# Mutating a minibinder against a CoA-binding domain-containing protein

The surface that this 93-residue minibinder covers on its target, a CoA-binding domain-containing protein, consists of a short hydrophobic helix near the end of the chain, proline-containing loops and a neighbouring lysine-bearing helix. All structures and outcomes described here are computational predictions, untested by experiment.

Target sequence: MTTLDPIDQFLQGNVFAVVGASDNRQKYGNKVLMAYLKSGYRAIPVNPTADEIEGQVVYPNLSAIAEPVHGVSVITPPSVTEKVVREAIDLGIQHIWLQPGAESETAIRIAQEAGVEMLHSGPCLLVALALR

Starting binder: DEEEEEKKAIQKLLSYVVMFLGGDGGYEHPIENFLEYYYSKDFAKAFVAKLVDIRNSKDEKERKKLIKEFLEIVKENNPEIYKKLVKVIKFMQ

Structure prediction before any mutation:
Amino acid sequence: MTTLDPIDQFLQGNVFAVVGASDNRQKYGNKVLMAYLKSGYRAIPVNPTADEIEGQVVYPNLSAIAEPVHGVSVITPPSVTEKVVREAIDLGIQHIWLQPGAESETAIRIAQEAGVEMLHSGPCLLVALALR
Amino acid sequence: DEEEEEKKAIQKLLSYVVMFLGGDGGYEHPIENFLEYYYSKDFAKAFVAKLVDIRNSKDEKERKKLIKEFLEIVKENNPEIYKKLVKVIKFMQ
């Protein structure tokens, strides 16, 4: 356990939601979704308006997902991040990874107070998976 | 230890590069500061200038050409960063 870094702990699950997933292959939200899929994880895109992204069924929010979600990758503006984190906590999701640019001091504090495991302010998911 | 700290720092640099190329910009200062601190001003400036060229490219052909030029600059200055950057760029495709 002392040798397992926080990223390895996050990646011990198999089902991840990608909030801020995009059908635009140039956007980071698309690259994060594809990074999960290429690595063999089940990745569930969450986007308020799309129906399908990269062959995956899209859900409008975390609450719409009918299966257990191990962890959430968040790729949203900070004000939206706060709302996503509150929703994840209310759903009992124990693992959250704020991607670069999504960090909100309020969201980080809320997760800390709720005892949720949160990755933030470090390397992004894509680099972590690409170098494994 | 110092080796592990350097690995984490390089991963953070690579994350800044990924975010810079992902379209929104805003990471040129952290990239430049990292490379100036660990390597040189000349390398840092060349690195960032080429990233800006790539982001501003108008089509896929120009983008691919600029990525090749960028990787040659990185290879000439730091083979370890080059090897990891190649892995990251291929993974992004």

Initially, binder helix 1 lies across target Y28, P123, C124 and V127, while binder helix 5 covers target A35, L126 and L129 to L131. Each mutant is made from, and compared with, the current lead, which is at first the starting design. Residues belong to the binder unless marked as the target's.

## L14->V/D24->N/R63->P/M92->I

This mutant comes out far behind the starting design in the prediction. Beforehand, L14 touches target V127, D24 forms a salt bridge with target K27, and M92 rests against target K31 and L126. The mutant cannot be placed reliably, so its contacts are unknown. Proline may disrupt binder helix 4, although the lost charge and altered hydrophobic shapes could also contribute.

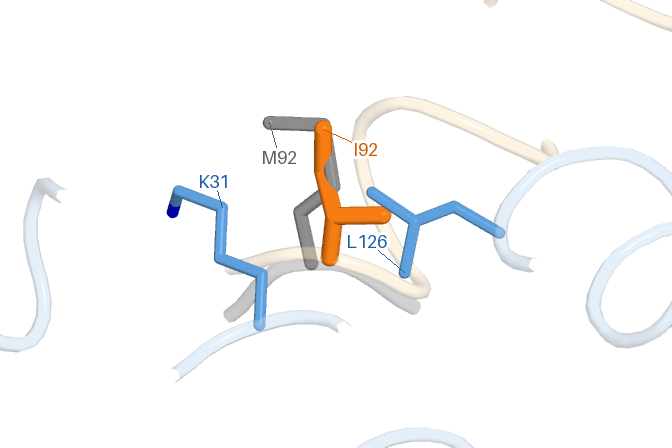
M92->I beside target K31 and L126, with the old side chain in gray, the new one in orange and target residues in blue. Here and below, any dashes link polar atoms that lie close in one sampled model; the description keeps to bonds found in a majority of the models.

## V18->Q/K84->R/K87->H/Q93->N

Predicted binding is much weaker with these mutations. In the current lead, V18 sits among target Y28, C124 and L126, both lysines lie against target L131, and the Q93 backbone hydrogen-bonds to target K38. No dependable bound arrangement emerges for the mutant. A polar amide in the nonpolar surroundings of position 18 is one plausible cause.

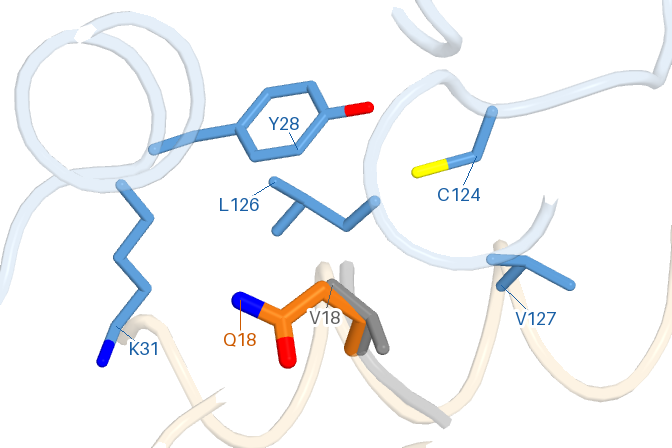
V18->Q among target Y28, C124, L126 and V127.

## K8->M/K84->M

The double mutant outperforms the starting design in silico and becomes the current lead. K8 in helix 1 has no lasting partner, whereas M8 reaches target P123, which Q11 now touches too. M84 keeps the contact with target L131. Methionine is flexible like lysine but uncharged, which probably suits these nonpolar partners, even though V18 leaves target C124 and Q93 loses its hydrogen bond.

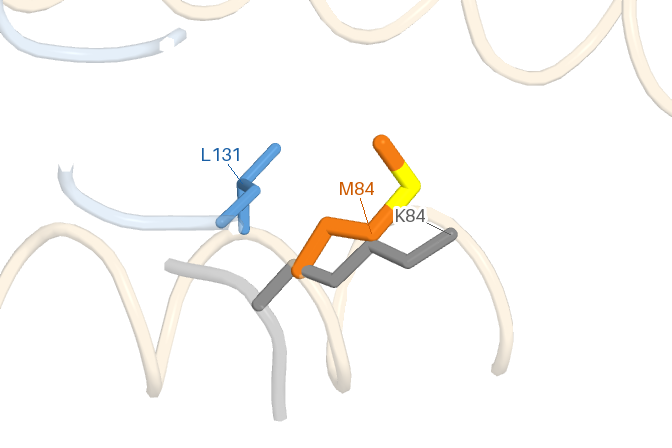
K84->M next to target L131.

## G22->S/Y27->F

This pair scores above the current lead and is carried forward. G22 in helix 1 only grazes target Q26 and K27; S22 settles against target Y28 and K31, with a backbone hydrogen bond to the former and a hydrogen bond to the latter. In helix 2, F27 stays on target P100 but gives up tyrosine's hydrogen bonding to the backbone of target P100 and G101. The serine's new interactions may explain the gain, but neither mutation is tested alone.

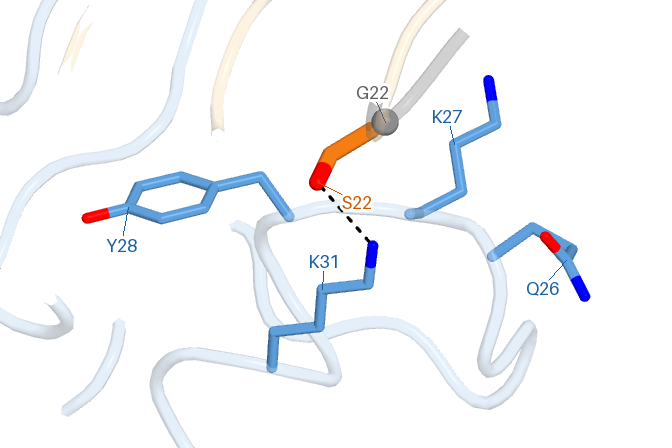
G22->S with target Q26, K27, Y28 and K31.

## D1->N/Q11->M/G25->A/K87->R

The mutant is expected to be a stronger binder and takes over as the current lead. Like Q11, M11 touches target P123 and V127, but it exchanges target L131 for A128 and removes an amide from a hydrophobic patch. R87 still lies along target L131 and adds a hydrogen bond to its backbone. Either change could help, and indirect effects of N1 and A25, which make no persistent contact, cannot be excluded.

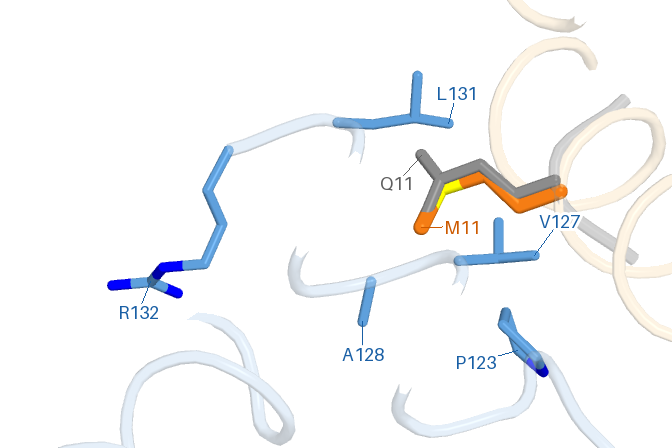
Q11->M facing target P123, V127, A128 and L131.

## S22->Y/R87->W

These aromatic replacements underperform the current lead in silico. Y22 spreads over target Q26, Y28 and K31 but lacks serine's hydrogen bond to that lysine. W87 shifts its contact and hydrogen bond from target L131 to A130. Elsewhere, V18, M84 and V88 part from target L126, L131 and V127 respectively, suggesting that the added bulk disturbs the hydrophobic centre.

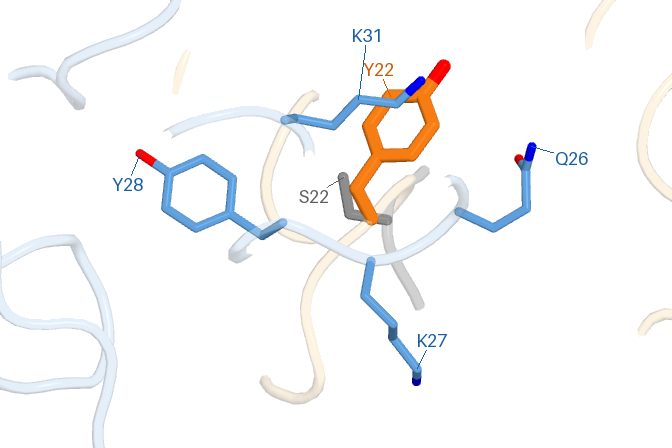
S22->Y alongside target Q26, K27, Y28 and K31.

## M11->Q/L14->F/R87->K/M92->F

This combination scores far below the current lead. Reverting positions 11 and 87 removes the contact with target A128 and the hydrogen bond to target L131. F14 and F92 keep their predecessors' partners, and the F92 backbone bonds to target K31, but S22 and F91 lose their hydrogen bonds to target K31 and K38. The rigid rings may fit poorly, though their effect cannot be separated from the reversions.

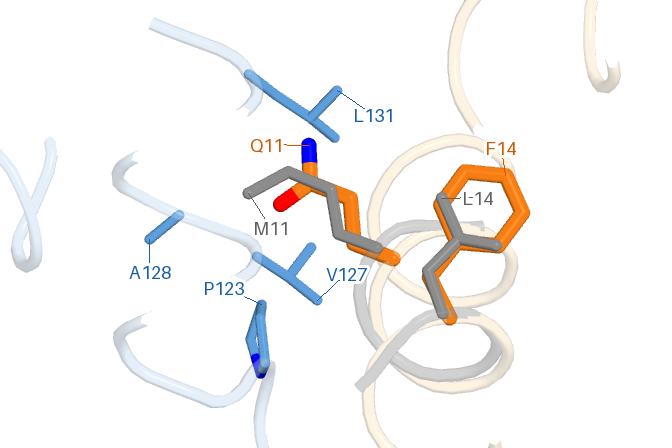
M11->Q/L14->F against target P123, V127, A128 and L131.

## M19->Y/M92->H

Replacing these methionines makes predicted binding much weaker. Y19 retains target Y28 and P100 and extends to target G101. H92 stays on target L126 and hydrogen-bonds to its backbone, but no longer reaches target K31. Along helix 1, M11 loses target A128, V18 loses target Y28, and the S22 hydrogen bond disappears. Flexible chains may follow this surface better than polar rings do.

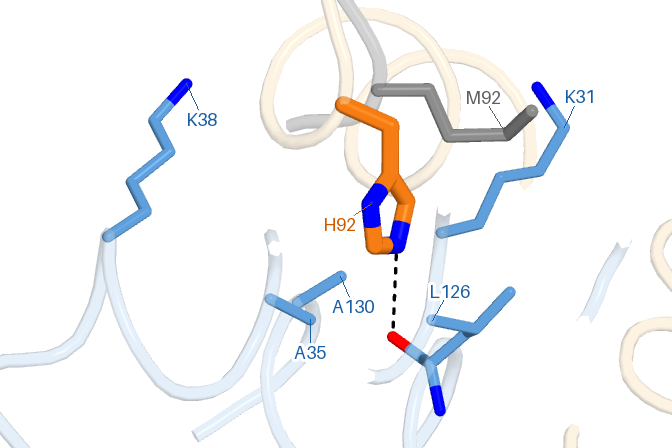
M92->H near target K31, A35, K38, L126 and A130.

## K12->E/L21->N

The prediction places this mutant about level with the current lead, which is retained. E12 loses lysine's hydrogen bond to the backbone of target S121, yet remains against target G122 and also touches target P123. Position 21 only brushes target Q26 and K31, whether leucine or asparagine. Both positions appear tolerant, even of a charge reversal at 12.

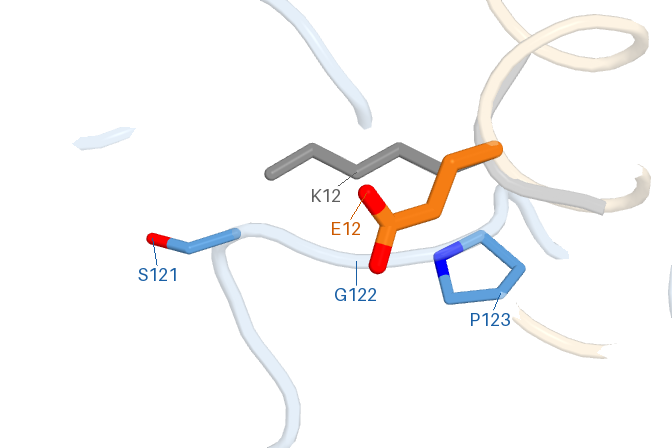
K12->E beside target S121, G122 and P123.

## M8->L/M11->F/S15->P/M19->L

Here the mutant falls far behind in the prediction. L8 lets go of target P123, F11 leaves it while gaining target I7 and L131, and L19 keeps methionine's partners. P15 cannot donate the hydrogen bond that S15 makes to the backbone of target C124. Proline may also distort helix 1, which would fit the accompanying loss of hydrogen bonds from K12 and S22.

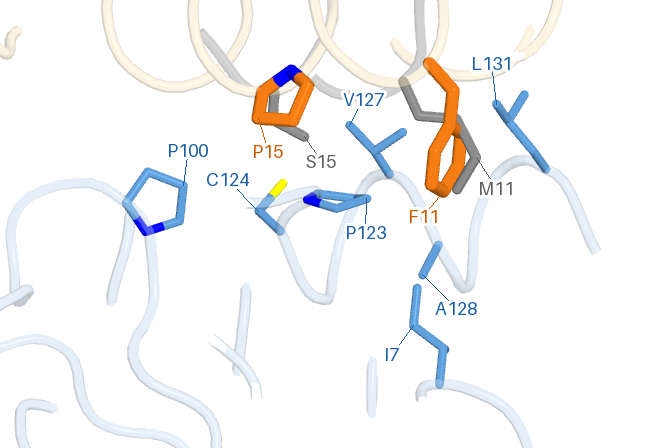
M11->F/S15->P with target I7, P123, C124, V127 and L131.

## S15->T/V18->M

A much weaker binder is expected from this pair. T15 preserves serine's contacts with target P123 and C124, including the hydrogen bond. M18, however, loses valine's seat against target Y28 and L126 and merely skims the surface, while V88 separates from target V127. The space at position 18 may be too tight for a long chain, although threonine could share responsibility.

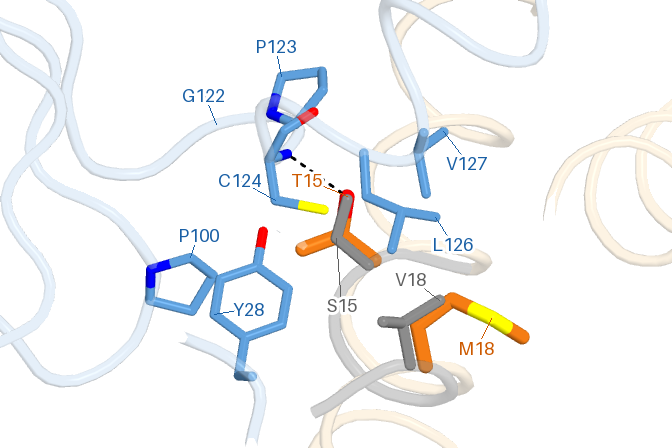
S15->T/V18->M among target Y28, P123, C124, L126 and V127.

## F20->Y/H29->K

Predicted binding is essentially unchanged, and the mutations are not kept. Neither position 20 in helix 1 nor position 29 in helix 2 engages the target consistently, before or after. The added hydroxyl and positive charge therefore probably have little bearing on the interface.

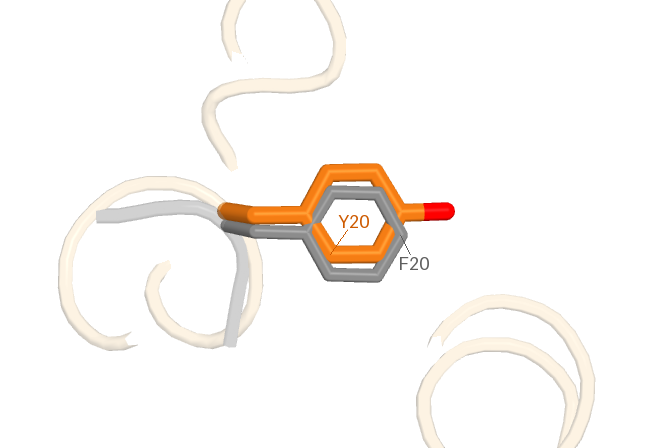
F20->Y, with no target residue near enough to be drawn.

## L14->T/S15->T

The paired threonines underperform by a wide margin in silico. T14 still meets target V127, and T15 keeps serine's interactions while adding target P100. The losses lie nearby: M11 leaves target A128, V18 leaves target L126, and S22 no longer bonds to target K31. Threonine branches close to the backbone and is less hydrophobic than leucine, so the pair may change how helix 1 sits.

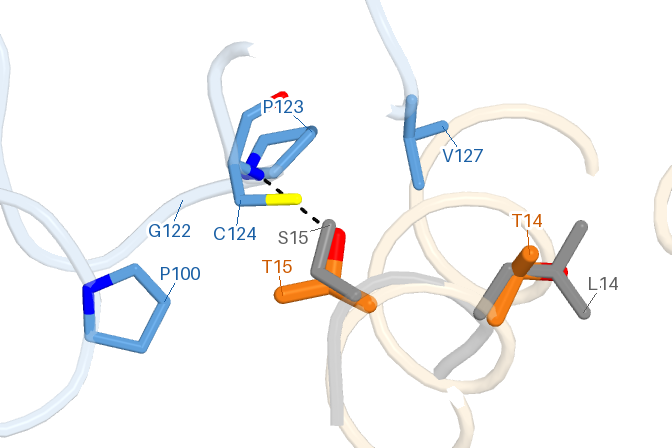
L14->T/S15->T facing target P100, P123, C124 and V127.

## L21->A/F91->I

This mutant scores below the current lead. F91 in helix 5 spans target A35, K38, L126, L129 and A130, whereas I91 holds only the last two and loses the backbone hydrogen bond to target K38. Position 21 remains marginal to the interface. Since it tolerates asparagine, losing the ring that bridges the target's helices is the likelier cause.

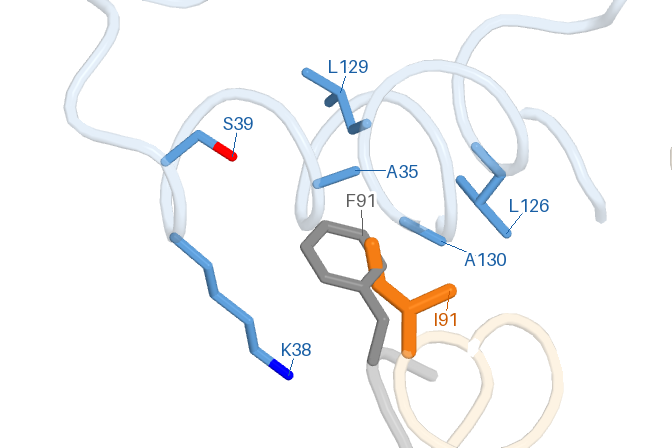
F91->I amid target A35, K38, L126, L129 and A130.

## M11->F/V88->M

With these larger side chains, predicted binding is weaker. F11 keeps target P123 and V127 but trades target A128 for L131. M88 touches target V127, A130 and L131 just as valine does, while F91 slips off target L126. Crowding around the target helix is possible, but the contacts offer no clear explanation.

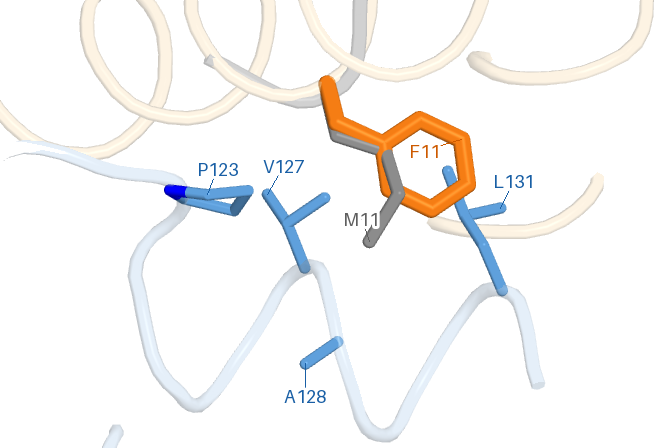
M11->F against target P123, V127, A128 and L131.

## S22->Q/F91->W

The mutant comes out far behind in the prediction. Q22 touches target K31 without serine's hydrogen bond and loses target Y28. W91 keeps most of phenylalanine's partners, but it separates from target L126, as do V18 and M92. The larger residues may hold the binder away from this central leucine.

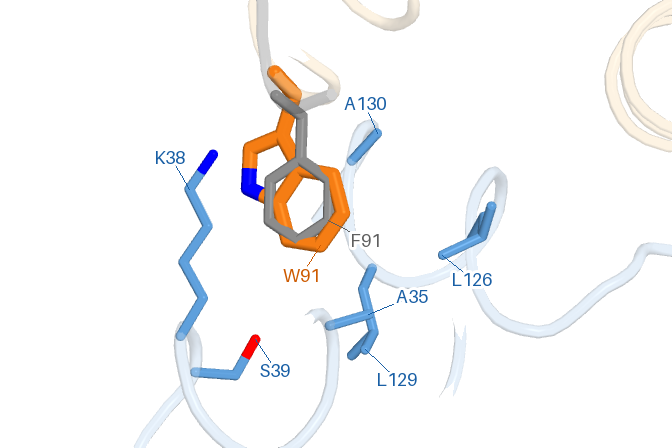
F91->W beside target A35, K38, L126, L129 and A130.

## The final design and what the target favors

The best design overall carries D1->N/K8->M/Q11->M/G22->S/G25->A/Y27->F/K84->M/K87->R. It is expected to be a much stronger binder than the starting design, and its interface is modelled with confidence.

Final binder: NEEEEEKMAIMKLLSYVVMFLSGDAGFEHPIENFLEYYYSKDFAKAFVAKLVDIRNSKDEKERKKLIKEFLEIVKENNPEIYKMLVRVIKFMQ

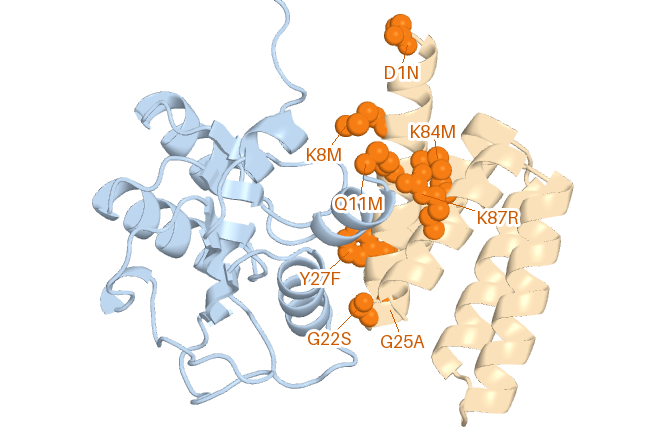
The final complex, with the target in pale blue, the binder in pale orange and side chains that differ from the start as orange spheres.

The predictions favor a binder whose helices 1 and 5 enclose the target stretch from P123 to L131 with moderately sized nonpolar side chains. Methionines at 8, 11 and 84, together with L14 and V88, cover target P123, V127 and L131. Compact V18 and flexible M92 flank target L126, M19 and F27 rest on target P100, and phenylalanine at 91 bridges the target's helices. The favored polar residues have specific partners: S15 bonds to the backbone of target C124, S22 to target K31, and R87 to the backbone of target L131. Positions 12, 20, 21 and 29 appear more permissive.

The predictions disfavor proline within helices, larger replacements for either serine, longer chains at 18 and 88, rings at 11 and 92, and isoleucine or tryptophan at 91. Because every mutant combines mutations, these preferences remain inferences. Many of the disfavored mutants keep most contacts at the mutated positions while neighbours lose theirs, so a side chain is best judged by how the whole modelled interface responds.